The target is a DUF1822 family protein from Cyanophyceae, or possibly one domain of it: MILVVAFTPENDKEMNMLVEVRPTSGQIYLPPNLQLMALDEEGAVLMEAQTRSSNNFIQLQFSGFPGECFTVKVALGNISVSENFVI

The starting binder is a 122-residue nanobody, numbered sequentially rather than by an antibody scheme: QVQLQESGGGLVQAGGSLRLSCAASGSTFSINAMGWYRQAPGKEREFVATISRGGLKFYADSVKGRFTISRDNAKNTVYLQMNSLKPEDTAVYYCAVLALLRGRGGKPSDYWGQGTQVTVSS

This is the structural model for those sequences.
């Protein structure tokens, strides 16, 4: 699986974030029940998406101000990976 | 204990606007991230928007570009500006403190306000 995180300006004060999970090269679909989460510094889940049987990708989109922190968590069954970001 | 008080709902024609407010009282130390959820008749409660303490804003795809979430931390209040309203936006809108939704067992009433009805006519 491939995690893509992109930052683009929304306006002169805010940034848009796109967080997307894609299949590895040669695969069409993600596994079912894959969770993608965005969390704040206290661990609260701010937004999440979950795959079903036929997802080519899943994604979260959100906005915020430079200097703010968030965590991306990707989970499947017993395995999870987290990455921290600063805007 | 935290109490949440939603206001600003009502009846509006399609294409119209409403602004919802949610004031939190009780414990100021527990209020970090806030969210709006909605429940239409016969459906499960669904995510609308969340805002972190620092101002990260998240929206459901169905409302992005039309709804804006904001907060006033000094007043412990979160707002939902709803523009370009559609009949499918008709629901009871609930405010929530996100940490309480994840960190506490208990009744749903411990996590949510009473809700405010939004009705969009065609």

The site is a hydrophobic patch on the target's strands, made of Ala38, Leu46, Met47 and Phe62, with acidic loop residues such as Glu14, Asp40, Glu42 and Glu68 around it. The nanobody's CDR2 lays Phe58 across the patch, with Thr50, Ser52, Leu56 and Lys57 alongside. CDR1 reaches target Glu42, CDR3 reaches target Val45, and framework residues Phe47 and Lys64 meet target Met47 and Gln61. All structures and binding effects here are predictions, and none has been measured. Each variant is built on the best design so far, the parent.

With G55Y in CDR2 and L101D in CDR3, the binder is expected to bind more tightly. Leu101 has no stable partner, whereas Asp101 forms a salt bridge with target Lys73, makes a backbone hydrogen bond with Gly43 and rests against Leu39 and Val45. Its neighbours Ala99 and Leu100 now engage target Val45 and Ala44. Tyr55 trades the glycine's backbone hydrogen bond to target Glu68 for contact with Phe65. Better anchoring of CDR3 is a plausible cause, though the swaps are not separated. Both carry forward.

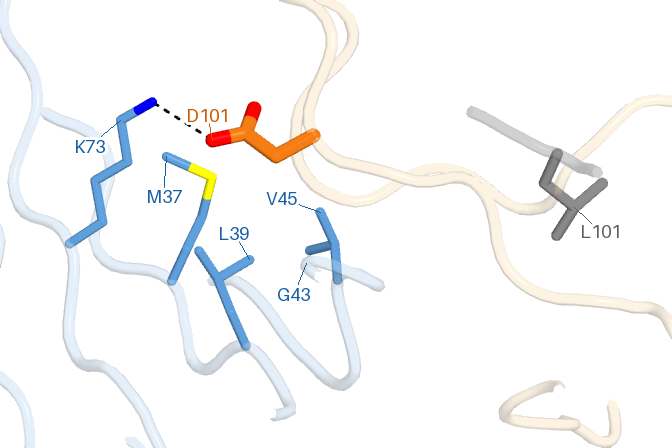
L101D near target Leu39, Gly43, Val45 and Lys73, with the old binder laid onto the new pose, the old side chain gray, the new one orange and target residues blue. These views use one predicted model apiece and draw its polar contacts as dashes; the discussion ignores those that don't recur across predictions.

Per the model, combining Y55G, R104Y and D110N probably boosts affinity. The restored Gly55 gives up target Phe65 and recovers its hydrogen bond to Glu68. In CDR3, Tyr104 settles against target Asn78, where the arginine finds no lasting contact, and position 110 has no steady partner either way. Tyr55 is evidently dispensable, but the gain cannot be assigned to one swap. This becomes the parent.

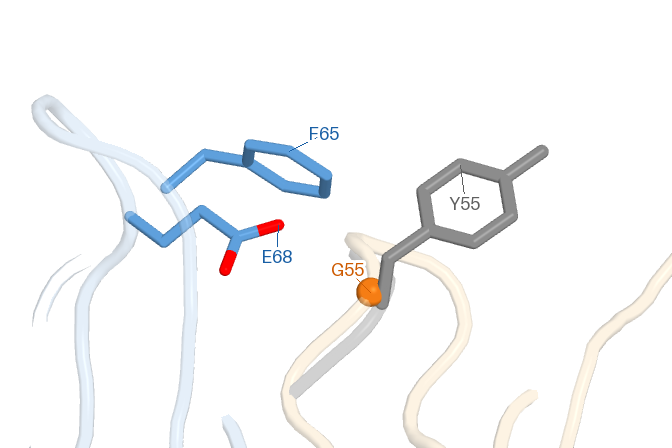
Y55G beside target Phe65 and Glu68.

K57N, set against the parent, is predicted to be far weaker. Lys57 in CDR2 makes a salt bridge with target Glu14 and pairs its backbone with that of Ser63. With asparagine, the nanobody can no longer be placed reliably. Since asparagine could in principle make the same backbone bond, the likely loss is the long, positive side chain. Lys57 stays.

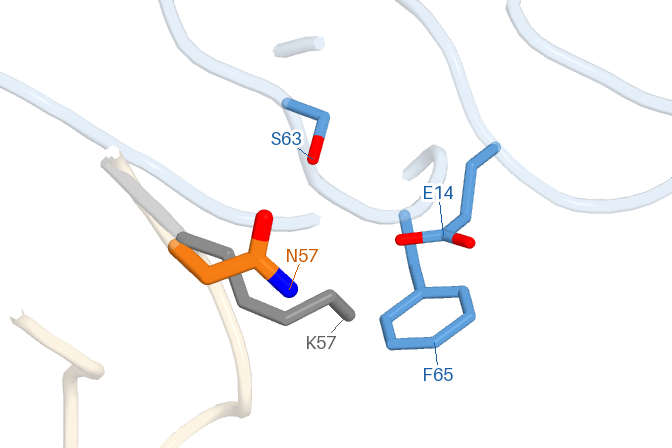
K57N laid onto the parent's pose, with target Glu14, Ser63 and Phe65.

Benchmarked against the parent, the variant with G54N and K57F ranks far lower for predicted binding and is dropped. Gly54 in CDR2 only grazes target Phe65 and Glu68, and the variant has no trustworthy pose for comparison. Phenylalanine cannot replace the lysine's salt bridge to target Glu14, which fits a need for positive charge, although losing a flexible glycine may also hurt.

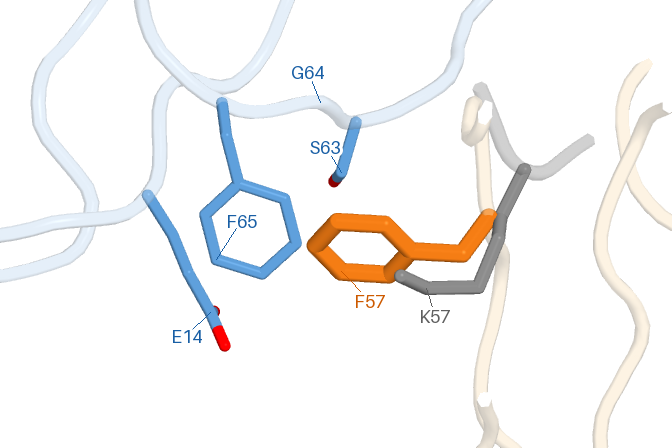
K57F with target Glu14, Ser63, Gly64 and Phe65.

With L100M, the binder is expected to bind about as tightly as before. Both side chains at this CDR3 position lie against the target loop of Glu42, Gly43 and Ala44. They are similar in size and hydrophobicity, so the loop presumably sees little difference. The parent keeps leucine.

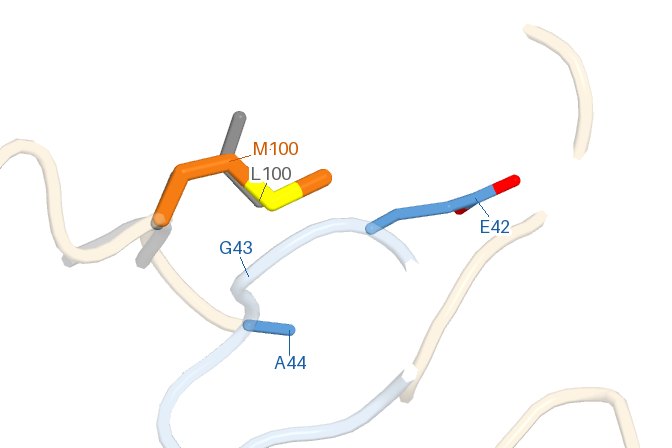
L100M at target Glu42, Gly43 and Ala44.

According to the model, L100W probably lowers affinity sharply. Of leucine's partners on the target loop, tryptophan retains only Gly43, and over in CDR2, Leu56 comes away from target Leu46. That distant loss suggests the indole is too bulky and shifts how the nanobody sits. The swap is discarded.

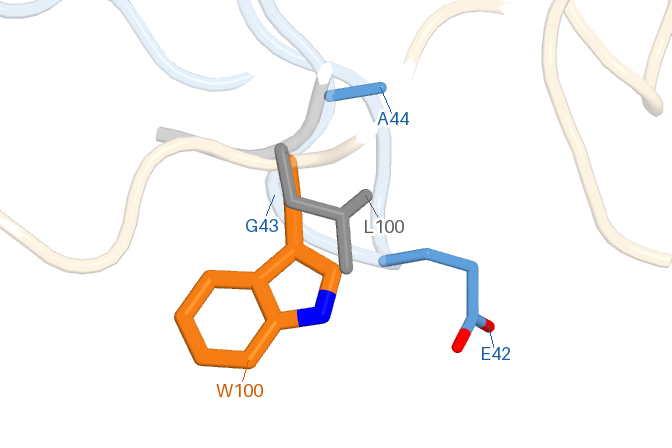
L100W at target Glu42, Gly43 and Ala44.

A33G with Y104P, compared with the parent, gives weaker predicted binding, and neither is kept. Position 33 in CDR1 brushes target Asp40, Ala44 and Leu46 before and after. Pro104 keeps the tyrosine's contact with target Asn78, and the binder's Asp101 even adds packing against target Lys73. The contacts do not explain the drop, though both swaps alter backbone flexibility.

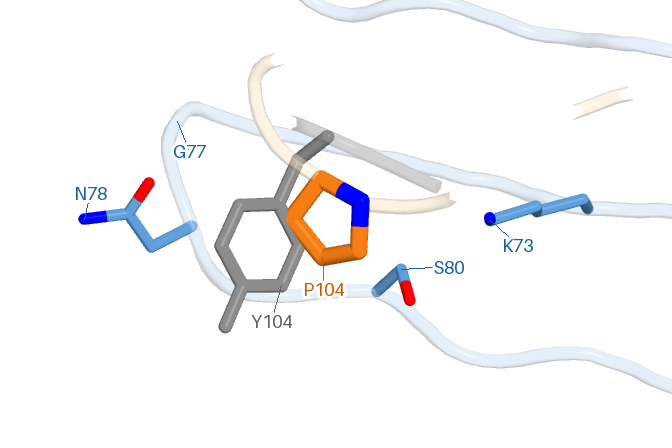
Y104P with target Lys73, Gly77, Asn78 and Ser80.

Next to the parent, the variant carrying I51Y, F58D and D101Y ranks far lower for computed binding. It has no convincing docked arrangement. The binder's Ile51 hardly reaches target Leu46, but Phe58 covers the hydrophobic patch, where an aspartate's charge would be costly to bury. Replacing Asp101 also removes the charge that pairs with target Lys73. Any of these swaps could contribute, and the parent stands.

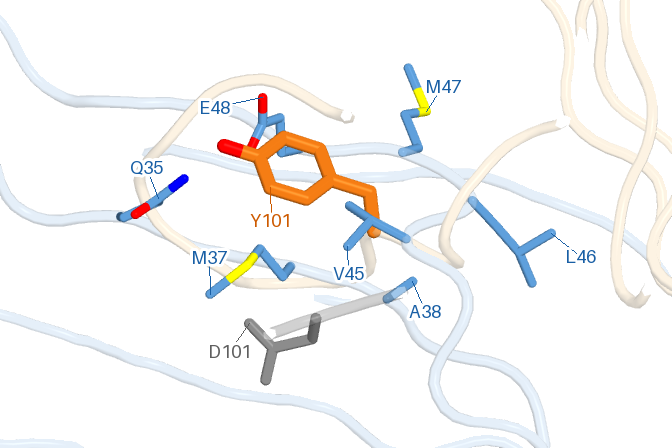
D101Y laid onto the parent's pose, with target residues including Met37, Val45, Leu46 and Met47.

With L100A, the binder is expected to bind more tightly. Alanine touches only target Gly43, giving up Glu42 and Ala44, and the binder's Ala99 loses its backbone hydrogen bond with target Val45. Lost contacts alone cannot explain a gain. With methionine neutral and tryptophan far worse, I infer that space is tight here and a small side chain lets CDR3 settle more easily. Ala100 joins the parent.

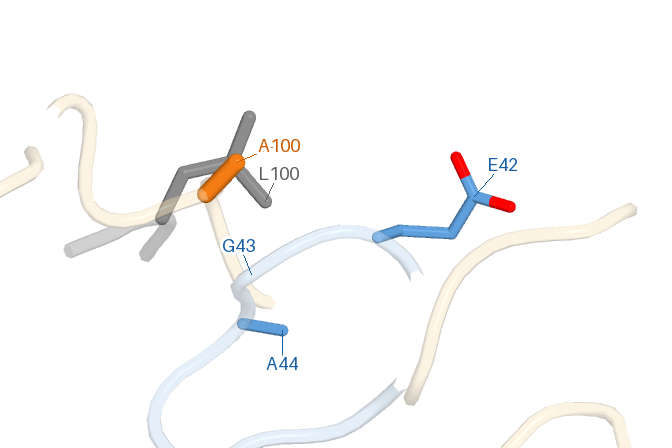
L100A at target Glu42, Gly43 and Ala44.

Per the model, T50W, G54V and K57Y together probably cut affinity severely. No reliable pose emerges. This CDR2 variant removes both the Thr50 hydroxyl that bonds to the backbone of target Leu46 and the Lys57 charge that pairs with target Glu14, and it puts a branched residue in place of the lightly engaged Gly54. Losing the lysine might suffice, so we learn little about the other swaps. None is retained.

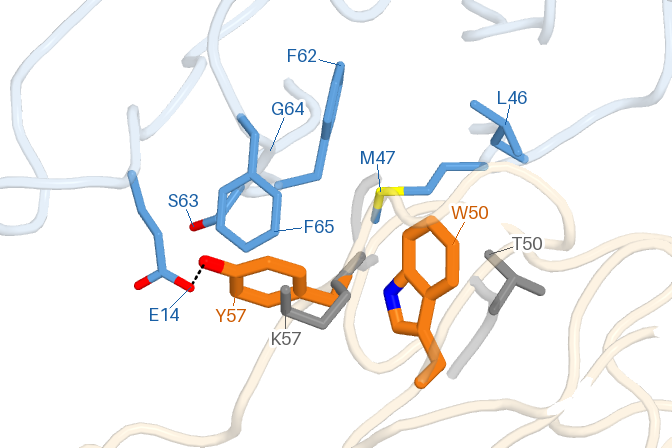
K57Y and T50W with target residues including Glu14, Leu46, Met47 and Ser63.

T50L, set against the parent, is predicted to be stronger and carries forward. Leucine gives up the threonine's hydrogen bond but still presses against target Leu46, and a nonpolar side chain plausibly suits that patch better. The surrounding contacts shift too. The binder's Asn32 gains a hydrogen bond to target Glu42, and both Asn32 and Pro108 come against target Ala44. Meanwhile, CDR3 loosens elsewhere, with Leu98 easing off target Leu46, and Ala100 and Asp101 off target Gly43.

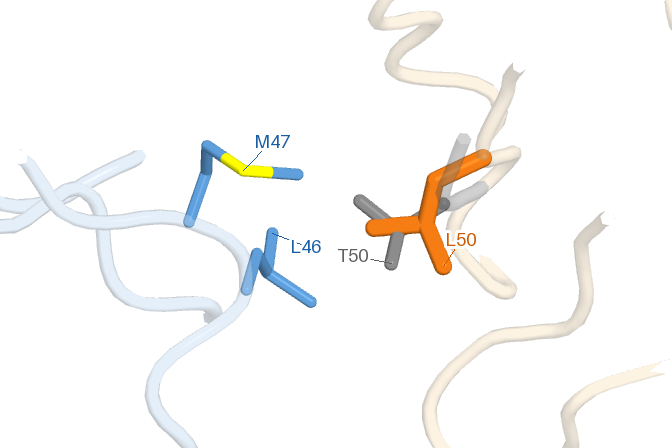
T50L beside target Leu46 and Met47.

Benchmarked against this new parent, S52N ranks far lower for predicted binding. Ser52 in CDR2 sits against target Leu46, and with asparagine the model finds no dependable way to dock the binder. There is probably too little room for the larger amide, so serine stays.

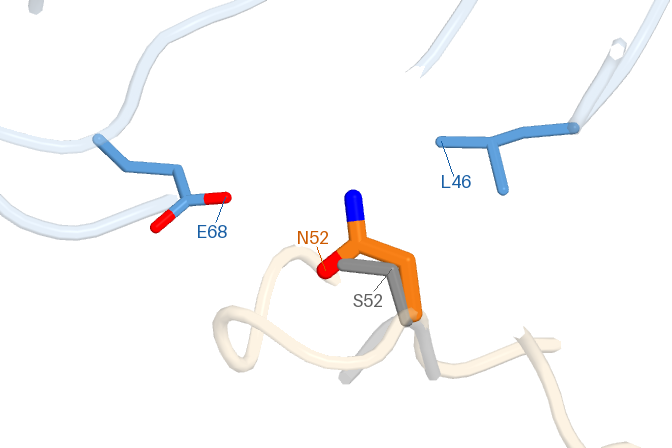
S52N laid onto the parent's pose, with target Leu46 and Glu68.

With F58L, the binder is expected to bind much less tightly. Phe58 spans target Ala38, Leu46, Met47 and Phe62, while the leucine variant has no well-defined pose. Hydrophobicity alone seems insufficient, and the broad, flat ring is probably needed to cover the patch. That also fits the earlier variant containing F58D. Phe58 is retained.

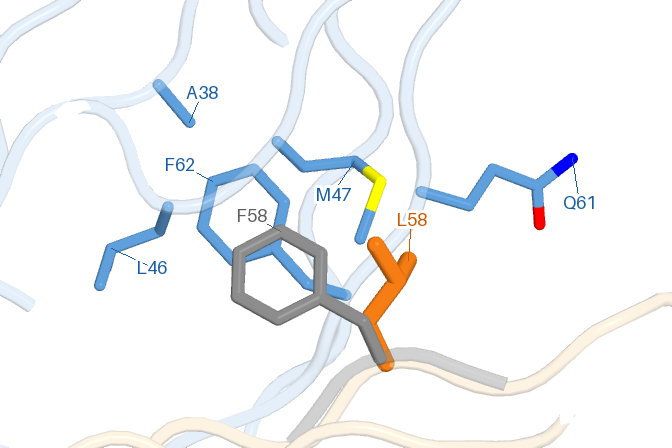
F58L laid onto the parent's pose, with target Ala38, Leu46, Met47, Gln61 and Phe62.

In the model, N32D probably lowers affinity a great deal. Asn32 in CDR1 hydrogen-bonds to target Asp40 and Glu42 and leans on Ala44, but with aspartate the binder's placement becomes uncertain. The shape is nearly the same, so the likely trouble is exchanging a hydrogen-bond donor for a negative charge beside the target's carboxylates. The parent is unchanged.

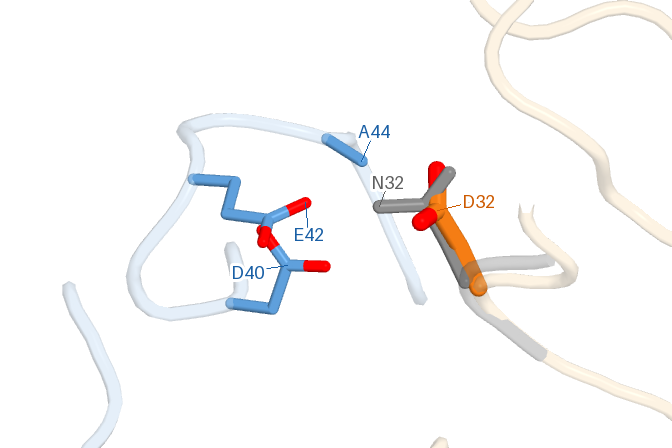
N32D with target Asp40, Glu42 and Ala44.

The combination of G54L, G55P and L56Y is predicted to be far weaker than the parent and is set aside. It yields no credible complex. In the parent, Gly54 skims target Glu68, Gly55 skims target Ser63 and Gly64, and Leu56 nestles against target Phe62 and Glu68. The glycines may allow a CDR2 turn that leucine and proline resist, or tyrosine may crowd the site; this variant cannot tell us which.

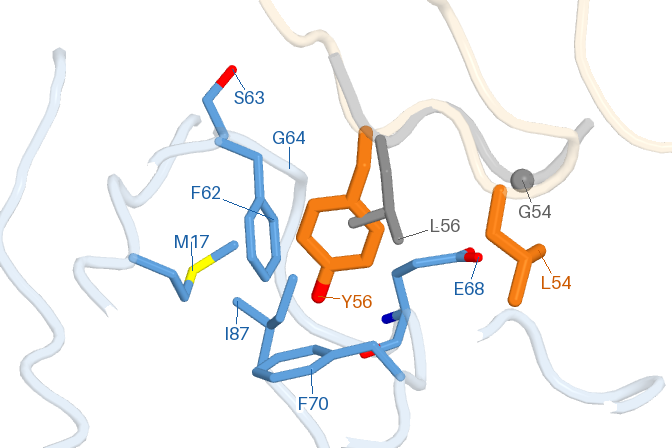
L56Y and G54L laid onto the parent's pose, with target residues including Phe62, Ser63, Gly64 and Glu68.

Compared with the parent, L56V ranks far lower for modelled binding. Leucine reaches target Phe62 and Glu68, whereas the valine variant cannot be positioned with confidence. Valine is shorter and branches next to the backbone, so it may fall short of the patch or strain CDR2. Leu56 remains.

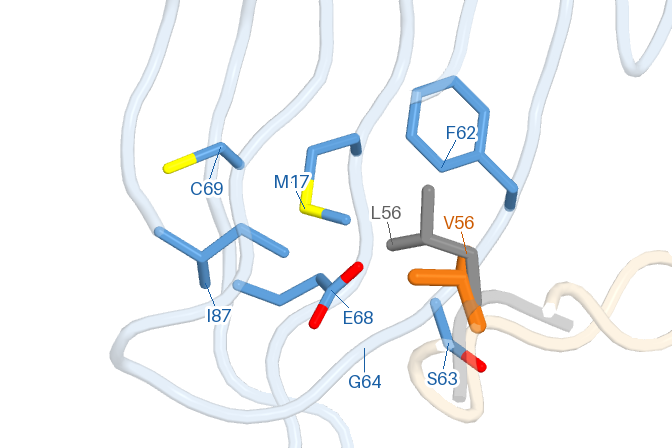
L56V laid onto the parent's pose, with target residues including Met17, Phe62, Glu68 and Ile87.

With R53N, L98I and P108I, the binder is expected to bind far less tightly. Arg53 in CDR2 forms a salt bridge with target Glu42, and asparagine holds on to nothing in its place. The CDR3 contacts look unchanged, with position 98 just brushing target Ala44, Val45 and Leu46, and position 108 resting on Ala44. The salt bridge is the obvious suspect, though it is not tested alone. All three swaps are dropped.

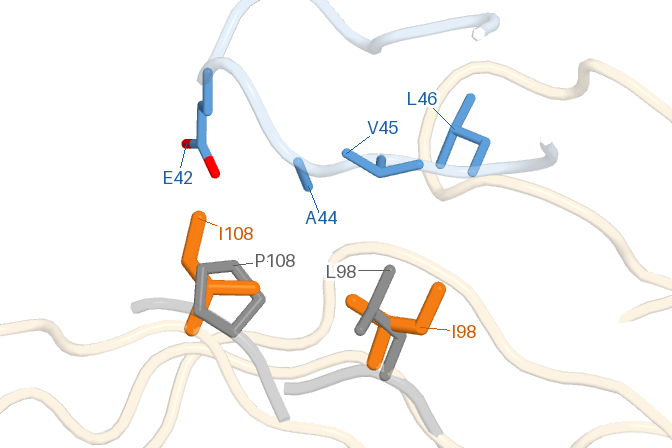
L98I and P108I with target Glu42, Ala44, Val45 and Leu46.

Per the model, A33S probably reduces affinity steeply. Either residue makes only glancing contact with target Leu46, but with serine the binder's Leu50 loses its packing against that leucine, and its Pro108 leaves target Ala44. The hydroxyl may disturb the nanobody's own packing beneath the interface. The earlier variant containing A33G also fits a supporting role for this alanine, which stays.

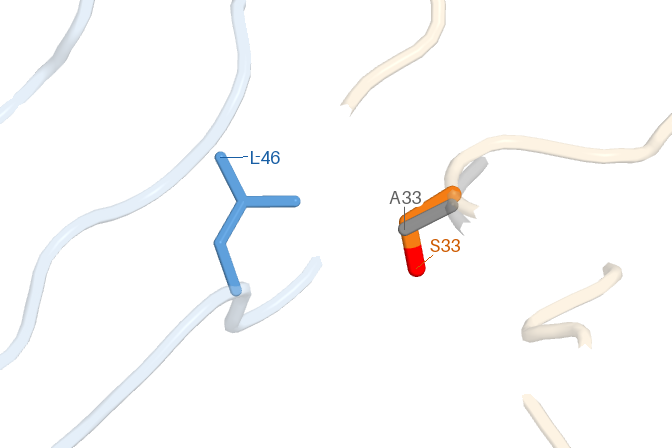
A33S near target Leu46.

N32F with K57N, set against the parent, gives far weaker predicted binding and is not kept. The model cannot settle on a pose. Phenylalanine cannot supply the asparagine's side-chain hydrogen bonds to target Asp40 and Glu42, and the salt bridge to target Glu14 is removed as well. Because K57N is so damaging alone, the cost of N32F remains unknown.

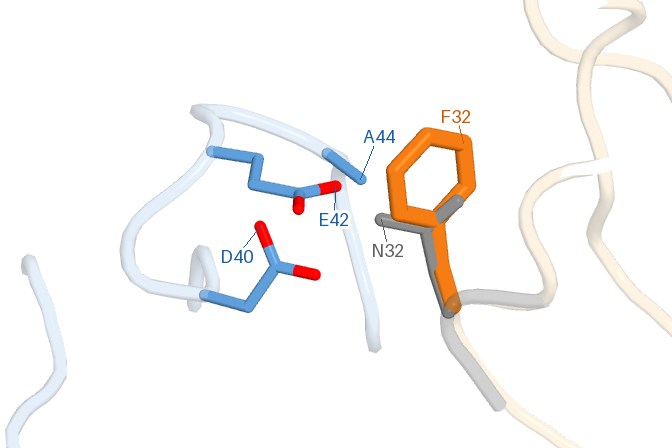
N32F laid onto the parent's pose, with target Asp40, Glu42 and Ala44.

The best design overall carries T50L, L100A, L101D, R104Y and D110N, has a confidently modelled interface, and ranks far above the start for predicted binding: QVQLQESGGGLVQAGGSLRLSCAASGSTFSINAMGWYRQAPGKEREFVALISRGGLKFYADSVKGRFTISRDNAKNTVYLQMNSLKPEDTAVYYCAVLAADRGYGGKPSNYWGQGTQVTVSS

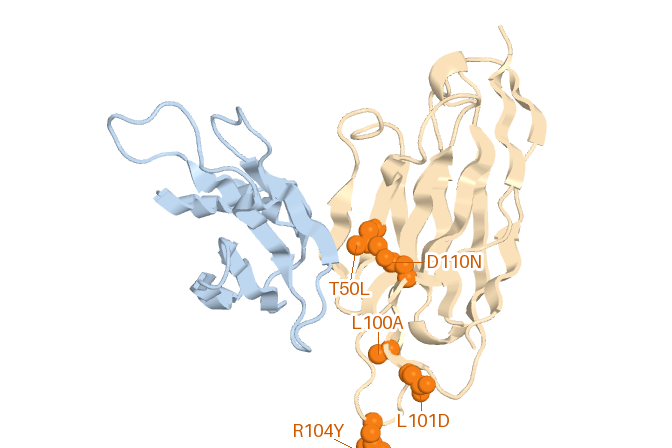
The whole final complex, with the target pale blue, the binder pale orange and the side chains that differ from the start as orange spheres.

For this target, the predictions favor a binder whose CDR2 covers the hydrophobic patch with closely fitted side chains: an aromatic Phe58, leucines at 50 and 56, and a small Ser52. Framework Phe47 and Lys64 extend that surface to target Met47 and Gln61. The acidic rim is best met by positive charges and hydrogen-bond donors, with Lys57 facing target Glu14, Asn32 facing target Asp40 and Glu42, and, less certainly, Arg53 facing target Glu42. In CDR3, Pro108 rests on target Ala44 and a small residue is preferred at 100. The binder's Asp101, Tyr104 and Asn110 come from improved variants, but none is tested alone or is among the main final contacts.

The predictions argue against bulk at binder positions 52 and 100, a negative charge at 32, a hydroxyl at 33, smaller side chains at 56 and 58, and loss of the positive charge at 57. Around this patch they favor a close match in shape, and even a conservative swap can be costly.